Target, the heme oxygenase HemO from Gammaproteobacteria: MKQAADPQAFSVYLKEGTQTIHDELDQRVMQLNPFADKAHYQGFLRMQLRLHTAGEQVYHNQQINNLMPEIEQRSRLYAVLQDCVDLAIPVELQQHDQQVGKLFKIADPYAGLGWLYTIEGSTLGAAMLLKHVKNSLGLSEAYGARHMAAHSDGRATHWREFKAILDSLTLNDLQRKQALDAAKQAFYFVTETVDEIMVIGKKEVAG

Starting design, a 75-residue minibinder: MEEIFVVTSQDLSIFSPETLEEIEKKVDKADSGEPTISPEEAKRLFEEIKRKLENGEEIDLDKAVEVILPYGLPL

In silico complex, binder last:
Amino acid sequence: MKQAADPQAFSVYLKEGTQTIHDELDQRVMQLNPFADKAHYQGFLRMQLRLHTAGEQVYHNQQINNLMPEIEQRSRLYAVLQDCVDLAIPVELQQHDQQVGKLFKIADPYAGLGWLYTIEGSTLGAAMLLKHVKNSLGLSEAYGARHMAAHSDGRATHWREFKAILDSLTLNDLQRKQALDAAKQAFYFVTETVDEIMVIGKKEVAG
Amino acid sequence: MEEIFVVTSQDLSIFSPETLEEIEKKVDKADSGEPTISPEEAKRLFEEIKRKLENGEEIDLDKAVEVILPYGLPL
Repeated sequence: MKQAADPQAFSVYLKEGTQTIHDELDQRVMQLNPFADKAHYQGFLRMQLRLHTAGEQVYHNQQINNLMPEIEQRSRLYAVLQDCVDLAIPVELQQHDQQVGKLFKIADPYAGLGWLYTIEGSTLGAAMLLKHVKNSLGLSEAYGARHMAAHSDGRATHWREFKAILDSLTLNDLQRKQALDAAKQAFYFVTETVDEIMVIGKKEVAG
Repeated sequence: MEEIFVVTSQDLSIFSPETLEEIEKKVDKADSGEPTISPEEAKRLFEEIKRKLENGEEIDLDKAVEVILPYGLPL
């Protein structure tokens, strides 16, 4: 059995390279009070829709599926769309958000791994988010918060298995850097989206 | 931007799958997600939890939930 305890494990490399951006984004989202009421949560869902739409190309990418078997089954885009319908987000806004997400081009399969890291990394916190949404808005895994539902194997196991698959890949330095740069781009994409649709001042443009 | 204390998804990965399942069960049973401790105290408690896990010590899961639930809103 190989020991992979150094900071060069691919999942550790991605974690270390994105820690600051991720922490800042989590703090920013928290400050915007996304579960305060329906309107705030609609903004949060629209952000999730853009992110999952942009990432969907990776879940269906043949080269990614060759590297990470069954990755397509992890896609949560459909659940996010159902949540948007549950929350009565206007169809025109949903279509716009999907167009925004679809225009983002993910350059190569290794960039795709970076996007997967960013998207899949949110699964552990979803249990806390789900509790807040249940308490504050009366929503559930069956209505309005479907994309936060646990996986059949549990959230922690699901994430650990994903990291183990990443760490099993043989990648050169360029490929690792392409993935890291793309994970950063995914976090920046979310941050820009948060600033556009979840900040009070931005509502004037939409209204 | 004001700096606030948040428990991120990456922070949660310090727990074993078994421990996270227990934390999730306690979260489901909790009455409220409202903070009962200050952000500064929550930060100290979370650092203590990390230290205990590194040393193989047992942790108080009720205190872990007290920190994680109100301050853990990762994406």

The site is mostly helical. The binder's N-terminal loop and first helix run along target residues Lys15 to Gln31 and reach Tyr117, Gly121 and Leu124. Its second and fourth helices meet the target between Leu124 and His132, with the second also covering Arg155, Ala156 and Arg160. Its C-terminal tail lies among target Leu25, Val29, Phe35, Phe44 and Met47.

Nothing here comes from a binding experiment; all structures and effects are predictions. Each mutant is built on the baseline, meaning the best design so far, and compared with it. Mutations are always in the binder.

Glu2Leu/Leu69Met leaves predicted binding essentially unchanged. In the N-terminal loop, Glu2 makes a backbone hydrogen bond to target Gln31, while Leu69 in helix 4 rests against target Met128 and Lys131 and makes a backbone hydrogen bond to His132. Both replacements only graze the target, which suggests that these contacts are dispensable.

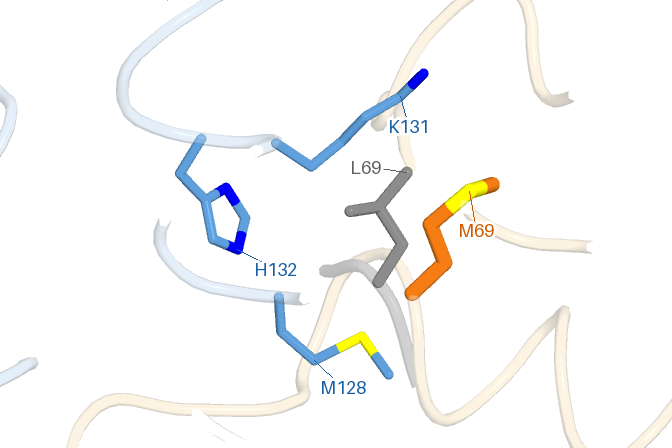
Leu69Met near target Met128, Lys131 and His132, with the old side chain in gray, the new one in orange and target residues in blue. Dashes in these pictures mark polar contacts in a single prediction; the discussion ignores those that don't recur across predictions.

Leu69Tyr/Gly72Ile scores about level with the baseline. Tyr69 lies against target Ala127 and Met128, and Ile72 gives the tail a contact with target Gly125. Meanwhile, binder Ser9 loses its hydrogen bond to target Gly121, and binder Leu20 and Ile68 lose some packing. The gains and losses may cancel.

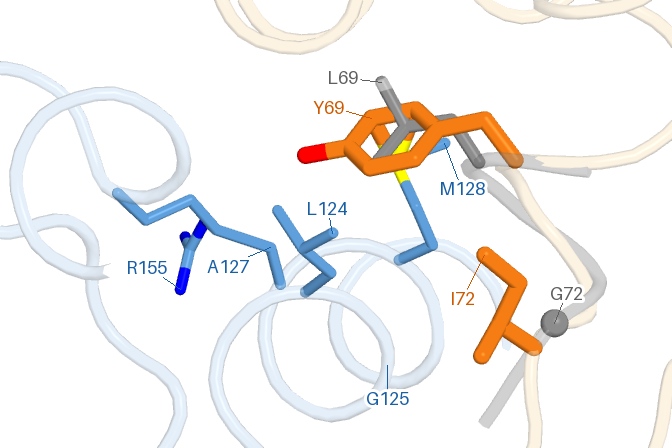
Leu69Tyr/Gly72Ile near target Gly125, Ala127 and Met128, with the old binder overlaid on the new pose.

With Val6Ile/Val27Ala, predicted affinity falls. Loop residue Val6 ordinarily sits against target Asp26 and Gln27, and Val27 in helix 2 against target Lys131. One side chain grows and the other shrinks, but the mutant cannot be placed reliably on the target, so contacts offer no explanation.

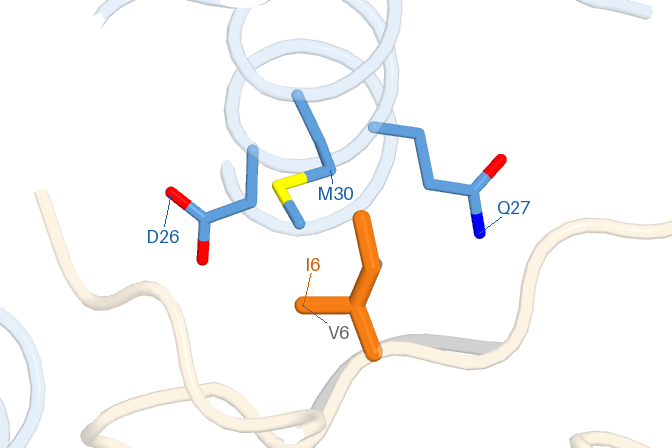
Val6Ile beside target Asp26, Gln27 and Met30.

Predicted binding is weaker for Gln10Trp/Leu69Glu. Gln10, in helix 1, hydrogen bonds to target Tyr117 and touches Lys15 and His22. A bulky indole might fit poorly there, and a carboxylate at binder position 69 might be a poor neighbor for target Met128. With no dependable model of this complex, both ideas remain guesses.

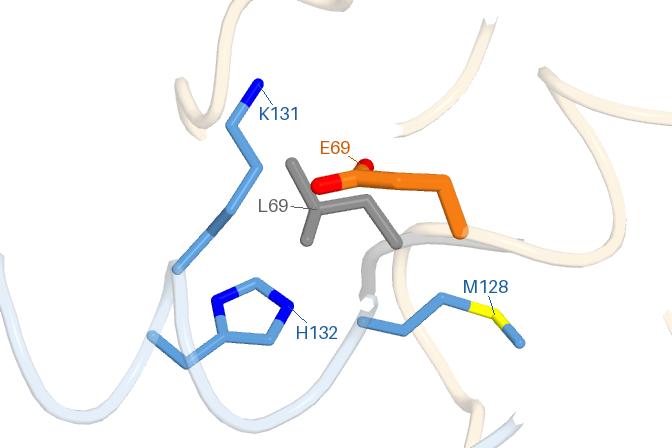
Leu69Glu with target Met128, Lys131 and His132.

Gln10Phe makes no appreciable difference to predicted affinity. The ring cannot keep the hydrogen bond to target Tyr117 and finds no lasting contact of its own. Neighboring binder Asp11 gains a salt bridge to target Lys15, which may compensate. Glutamine therefore seems replaceable in this background.

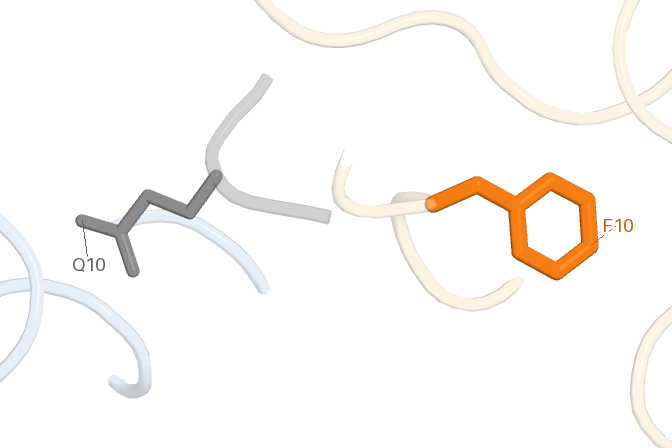
Gln10Phe with the old binder overlaid on the new pose and no target residue close enough to draw.

Val27Ala alone also leaves predicted binding about the same. The smaller side chain touches target Met128 instead of Lys131, and several contacts around helix 1 rearrange. The earlier loss with Val6Ile/Val27Ala thus probably comes from Ile6 or from the combination.

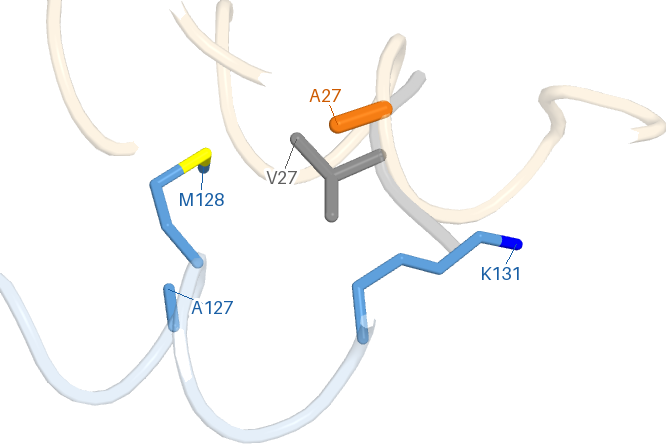
Val27Ala near target Ala127, Met128 and Lys131.

Glu2Arg/Leu12Pro scores below the baseline. Leu12 in helix 1 normally makes a hydrophobic contact with target Leu124. Proline has less reach and lacks the backbone NH used in helical hydrogen bonds, so it may disturb this segment. However, the mutant's placement is uncertain, and Arg2 could contribute.

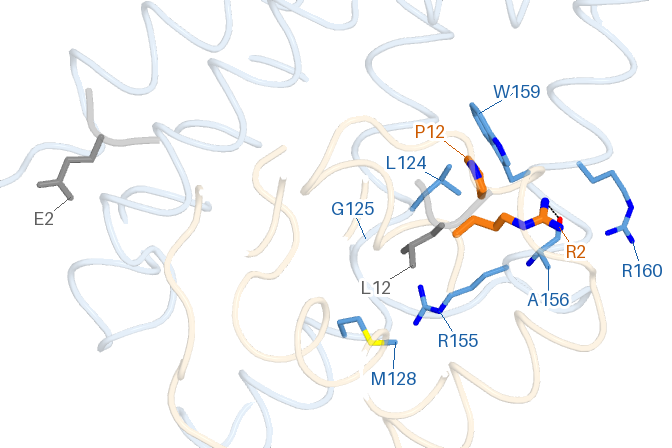
Glu2Arg/Leu12Pro, with target residues including Leu124, Met128 and Trp159.

Ser13Glu raises predicted affinity and becomes the baseline. Serine at this helix 1 position only brushes target Leu124, Trp159 and Lys163. Glutamate is longer and negatively charged, and it lies along Lys163 and forms a salt bridge with it, a likely source of the gain. Binder Ser9 also adds hydrogen bonds to the backbone of target Ser122 and Gly125.

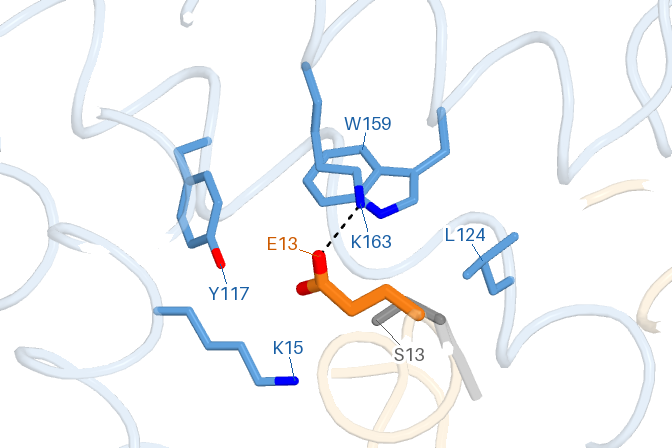
Ser13Glu among target Lys15, Leu124, Trp159 and Lys163.

Predicted binding is much weaker with Leu12Arg/Pro70Asn. Arginine puts a charge where leucine meets target Leu124, while asparagine replaces a rigid loop proline that scarcely reaches target His132. No reliable arrangement emerges to show which matters, although both mutants that replace Leu12 lose ground.

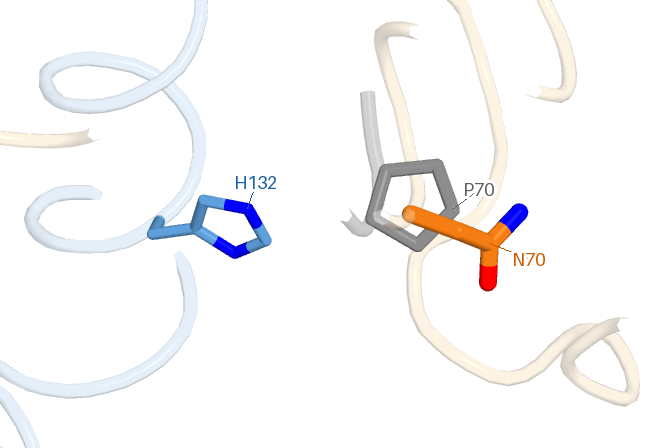
Pro70Asn near target His132, with the mutant overlaid on the earlier design's pose.

Leu73Gly/Leu75Gln produces a large increase in predicted affinity, and both tail mutations join Glu13 in the baseline. Leu73 contacts target Asp26, Val29, Met30 and Phe35, whereas glycine hardly touches anything. Gln75 trades packing against target Met47 for Leu25, hydrogen bonds to Gln48, and makes backbone hydrogen bonds to Asp26 as well as His22. Giving up hydrophobic contact is usually costly, but a small, flexible glycine may let the tail settle better. This pair alone cannot assign the credit.

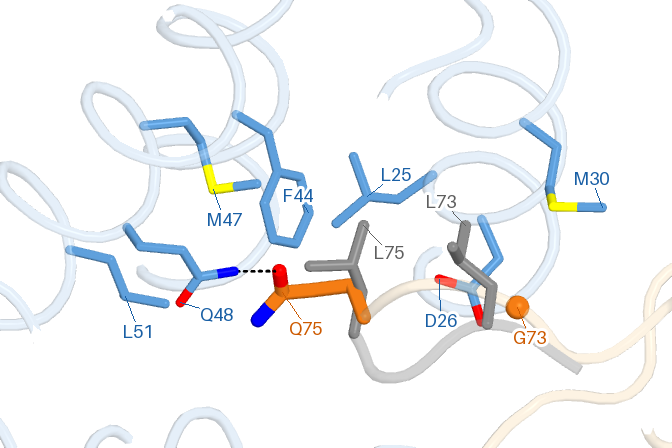
Leu73Gly/Leu75Gln with target Leu25, Asp26, Met30, Met47 and Gln48.

For Val6Arg/Gly73Lys, predicted affinity drops sharply. Val6 fits against target Asp26, Gln27 and Met30, but arginine only skims Met30, and Lys73 reaches target His132. The binder shifts on the target, and its Ile4 and Thr8 lose contacts. Either long, charged side chain could be responsible for unseating it.

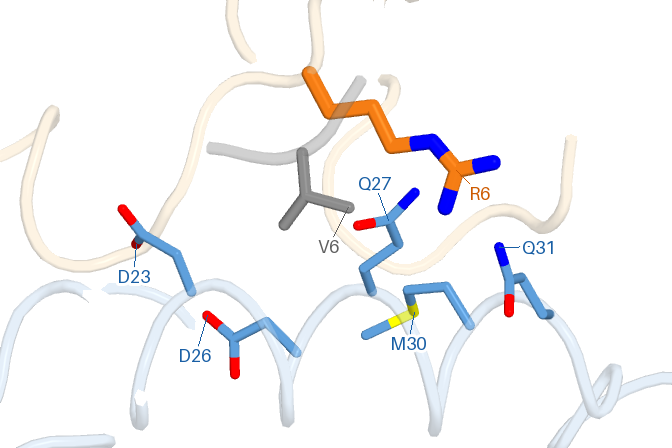
Val6Arg near target Asp23, Asp26, Gln27 and Met30.

Ala30Tyr reduces predicted binding. This loop position makes a backbone hydrogen bond to target Lys131 with either side chain, so the ring adds no contact. Farther away, binder Gln10 exchanges its contacts with target Gly121 and Trp159 for a hydrogen bond to His22. The local contacts do not explain the loss.

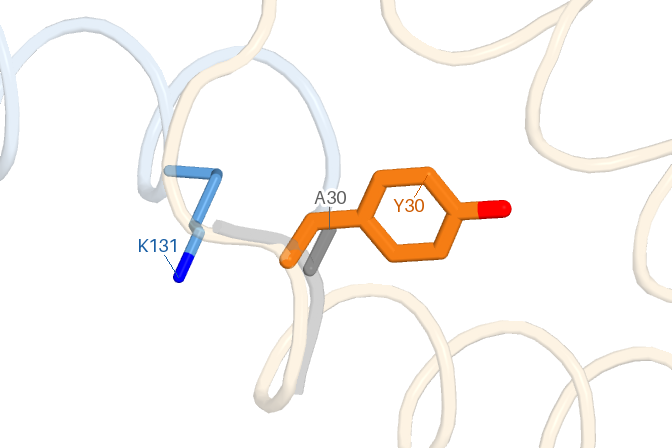
Ala30Tyr beside target Lys131.

Predicted affinity decreases with Ile68Tyr/Pro74Tyr. Position 68 in helix 4 keeps its contact with target Met128. In the tail, Pro74 nestles among target Asp26, Val29, Met30, Phe44 and Leu129, and tyrosine gives up the first three for Ser122 and Ala126. Proline's compact, rigid ring may suit this spot better, though Tyr68 cannot be excluded as a cause.

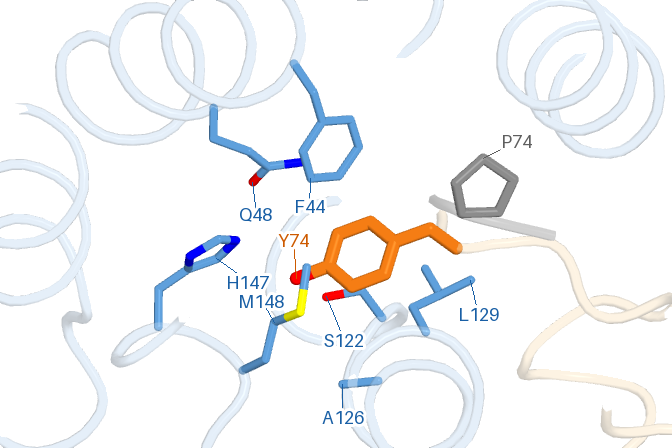
Pro74Tyr among target Phe44, Ser122, Ala126 and Leu129.

Ser9Asp/Gly73Lys scores far below the baseline. Ser9 in helix 1 hydrogen bonds to the backbone of target Gly121, Leu124 and Gly125. Of these, aspartate keeps only Gly125, and although it gains a backbone hydrogen bond to target Asp26, it also brings a like charge close to that residue. Lys73 has no consistent partner. Repulsion and lost hydrogen bonds are plausible causes, as is the loss of Gly73.

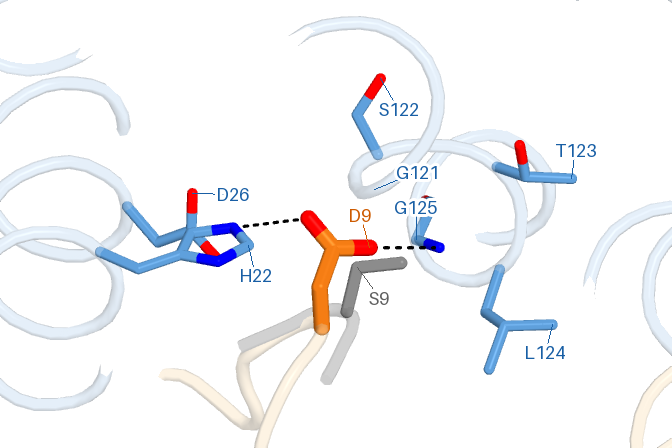
Ser9Asp with target Asp26 and the stretch from Gly121 to Gly125.

With Glu13Gln/Gly73Tyr, predicted binding is greatly reduced. In this baseline, Glu13 forms salt bridges to both target Lys15 and Lys163 and a hydrogen bond to Trp159, while neutral glutamine merely rests against Lys15 and Trp159. Tyr73 packs broadly against target Met30, Pro34, Phe35, Leu129 and His132, yet binder Ser9 loses hydrogen bonds to target Leu124 and Gly125. The added packing apparently cannot make up for the lost polar interactions.

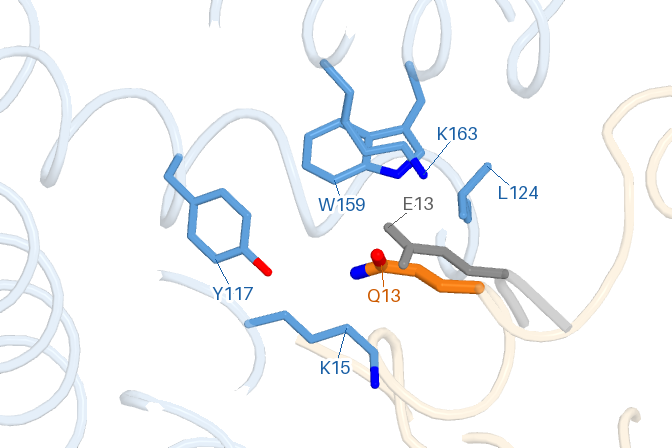
Glu13Gln near target Lys15, Trp159 and Lys163.

Gln10Glu/Pro74Ser causes a steep fall in predicted affinity. Glu10 hydrogen bonds to target His22 and Tyr117, but loses the bond to Gly121 and sits near the negatively charged Asp23. Ser74 bonds to the backbone of target Ser122 and touches Gly125, giving up proline's largely hydrophobic surroundings. Charge repulsion and poorer tail packing could each contribute.

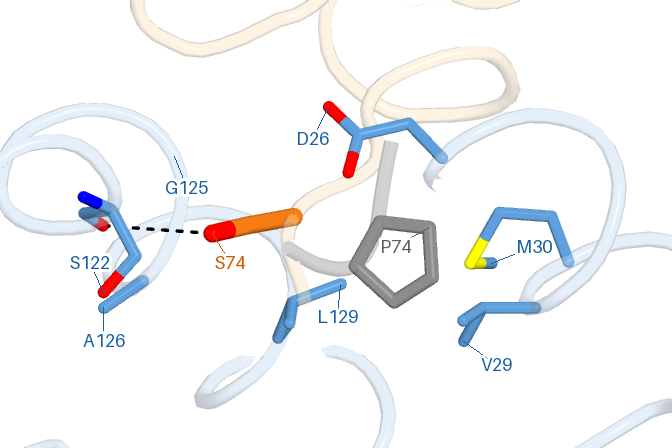
Pro74Ser with target Val29, Met30, Ser122, Gly125 and Leu129.

Predicted binding is stronger with Gly33Pro/Gln75Leu, which becomes the baseline. Gly33 barely reaches target His132 and Asn135, whereas proline packs against both and may stiffen its loop. Leu75 loses the hydrogen bond to target Gln48 but regains Met47, keeping the Leu25 contact and the backbone hydrogen bonds to His22 and Asp26. Either mutation may supply the gain. Since Gln75 is not required, the earlier jump from Leu73Gly/Leu75Gln may owe more to glycine.

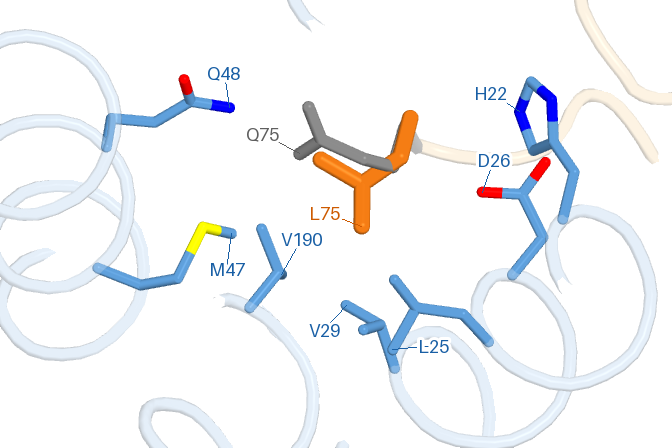
Gln75Leu among target His22, Leu25, Asp26, Met47 and Gln48.

That mutant is the best design overall. It differs from the start by Ser13Glu/Gly33Pro/Leu73Gly, with far stronger predicted binding and a confidently modelled interface.

Final sequence: MEEIFVVTSQDLEIFSPETLEEIEKKVDKADSPEPTISPEEAKRLFEEIKRKLENGEEIDLDKAVEVILPYGGPL

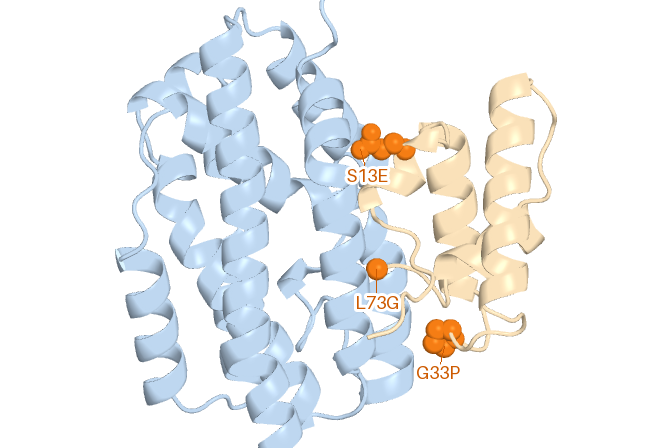
The final complex, with the target in pale blue, the binder in pale orange and the side chains that differ from the start as orange spheres.

For this target, the predictions favor a binder whose first helix matches the local charges and backbone groups. The clearest case, supported by a single mutation, is glutamate at binder position 13, within reach of target Lys15 and Lys163. Paired mutations also point to a small hydrogen-bonding serine at position 9 against the target's Gly121 to Gly125 backbone, leucine at 12 against target Leu124, and valine at 6 against target Asp26 and Gln27. Binder Leu20 and Glu24 add packing and a salt bridge to target Arg155, respectively, but neither is varied here.

In the binder's tail, the favored pattern is glycine at 73, proline at 74 against target Val29, Met30, Phe44 and Leu129, and a residue at 75 that keeps the backbone hydrogen bonds to target His22 and Asp26, as both leucine and glutamine do. Proline at binder position 33 extends the interface to target His132 and Asn135. Binder positions 27 and 69 tolerate some uncharged replacements in the starting background.

The predictions argue against tyrosine at binder position 30. With less certainty, because these mutations come in pairs, they also disfavor acidic residues at 9 and 10 near target Asp26 and Asp23, proline or arginine at 12, larger side chains at 6 or 73, and replacing Pro74.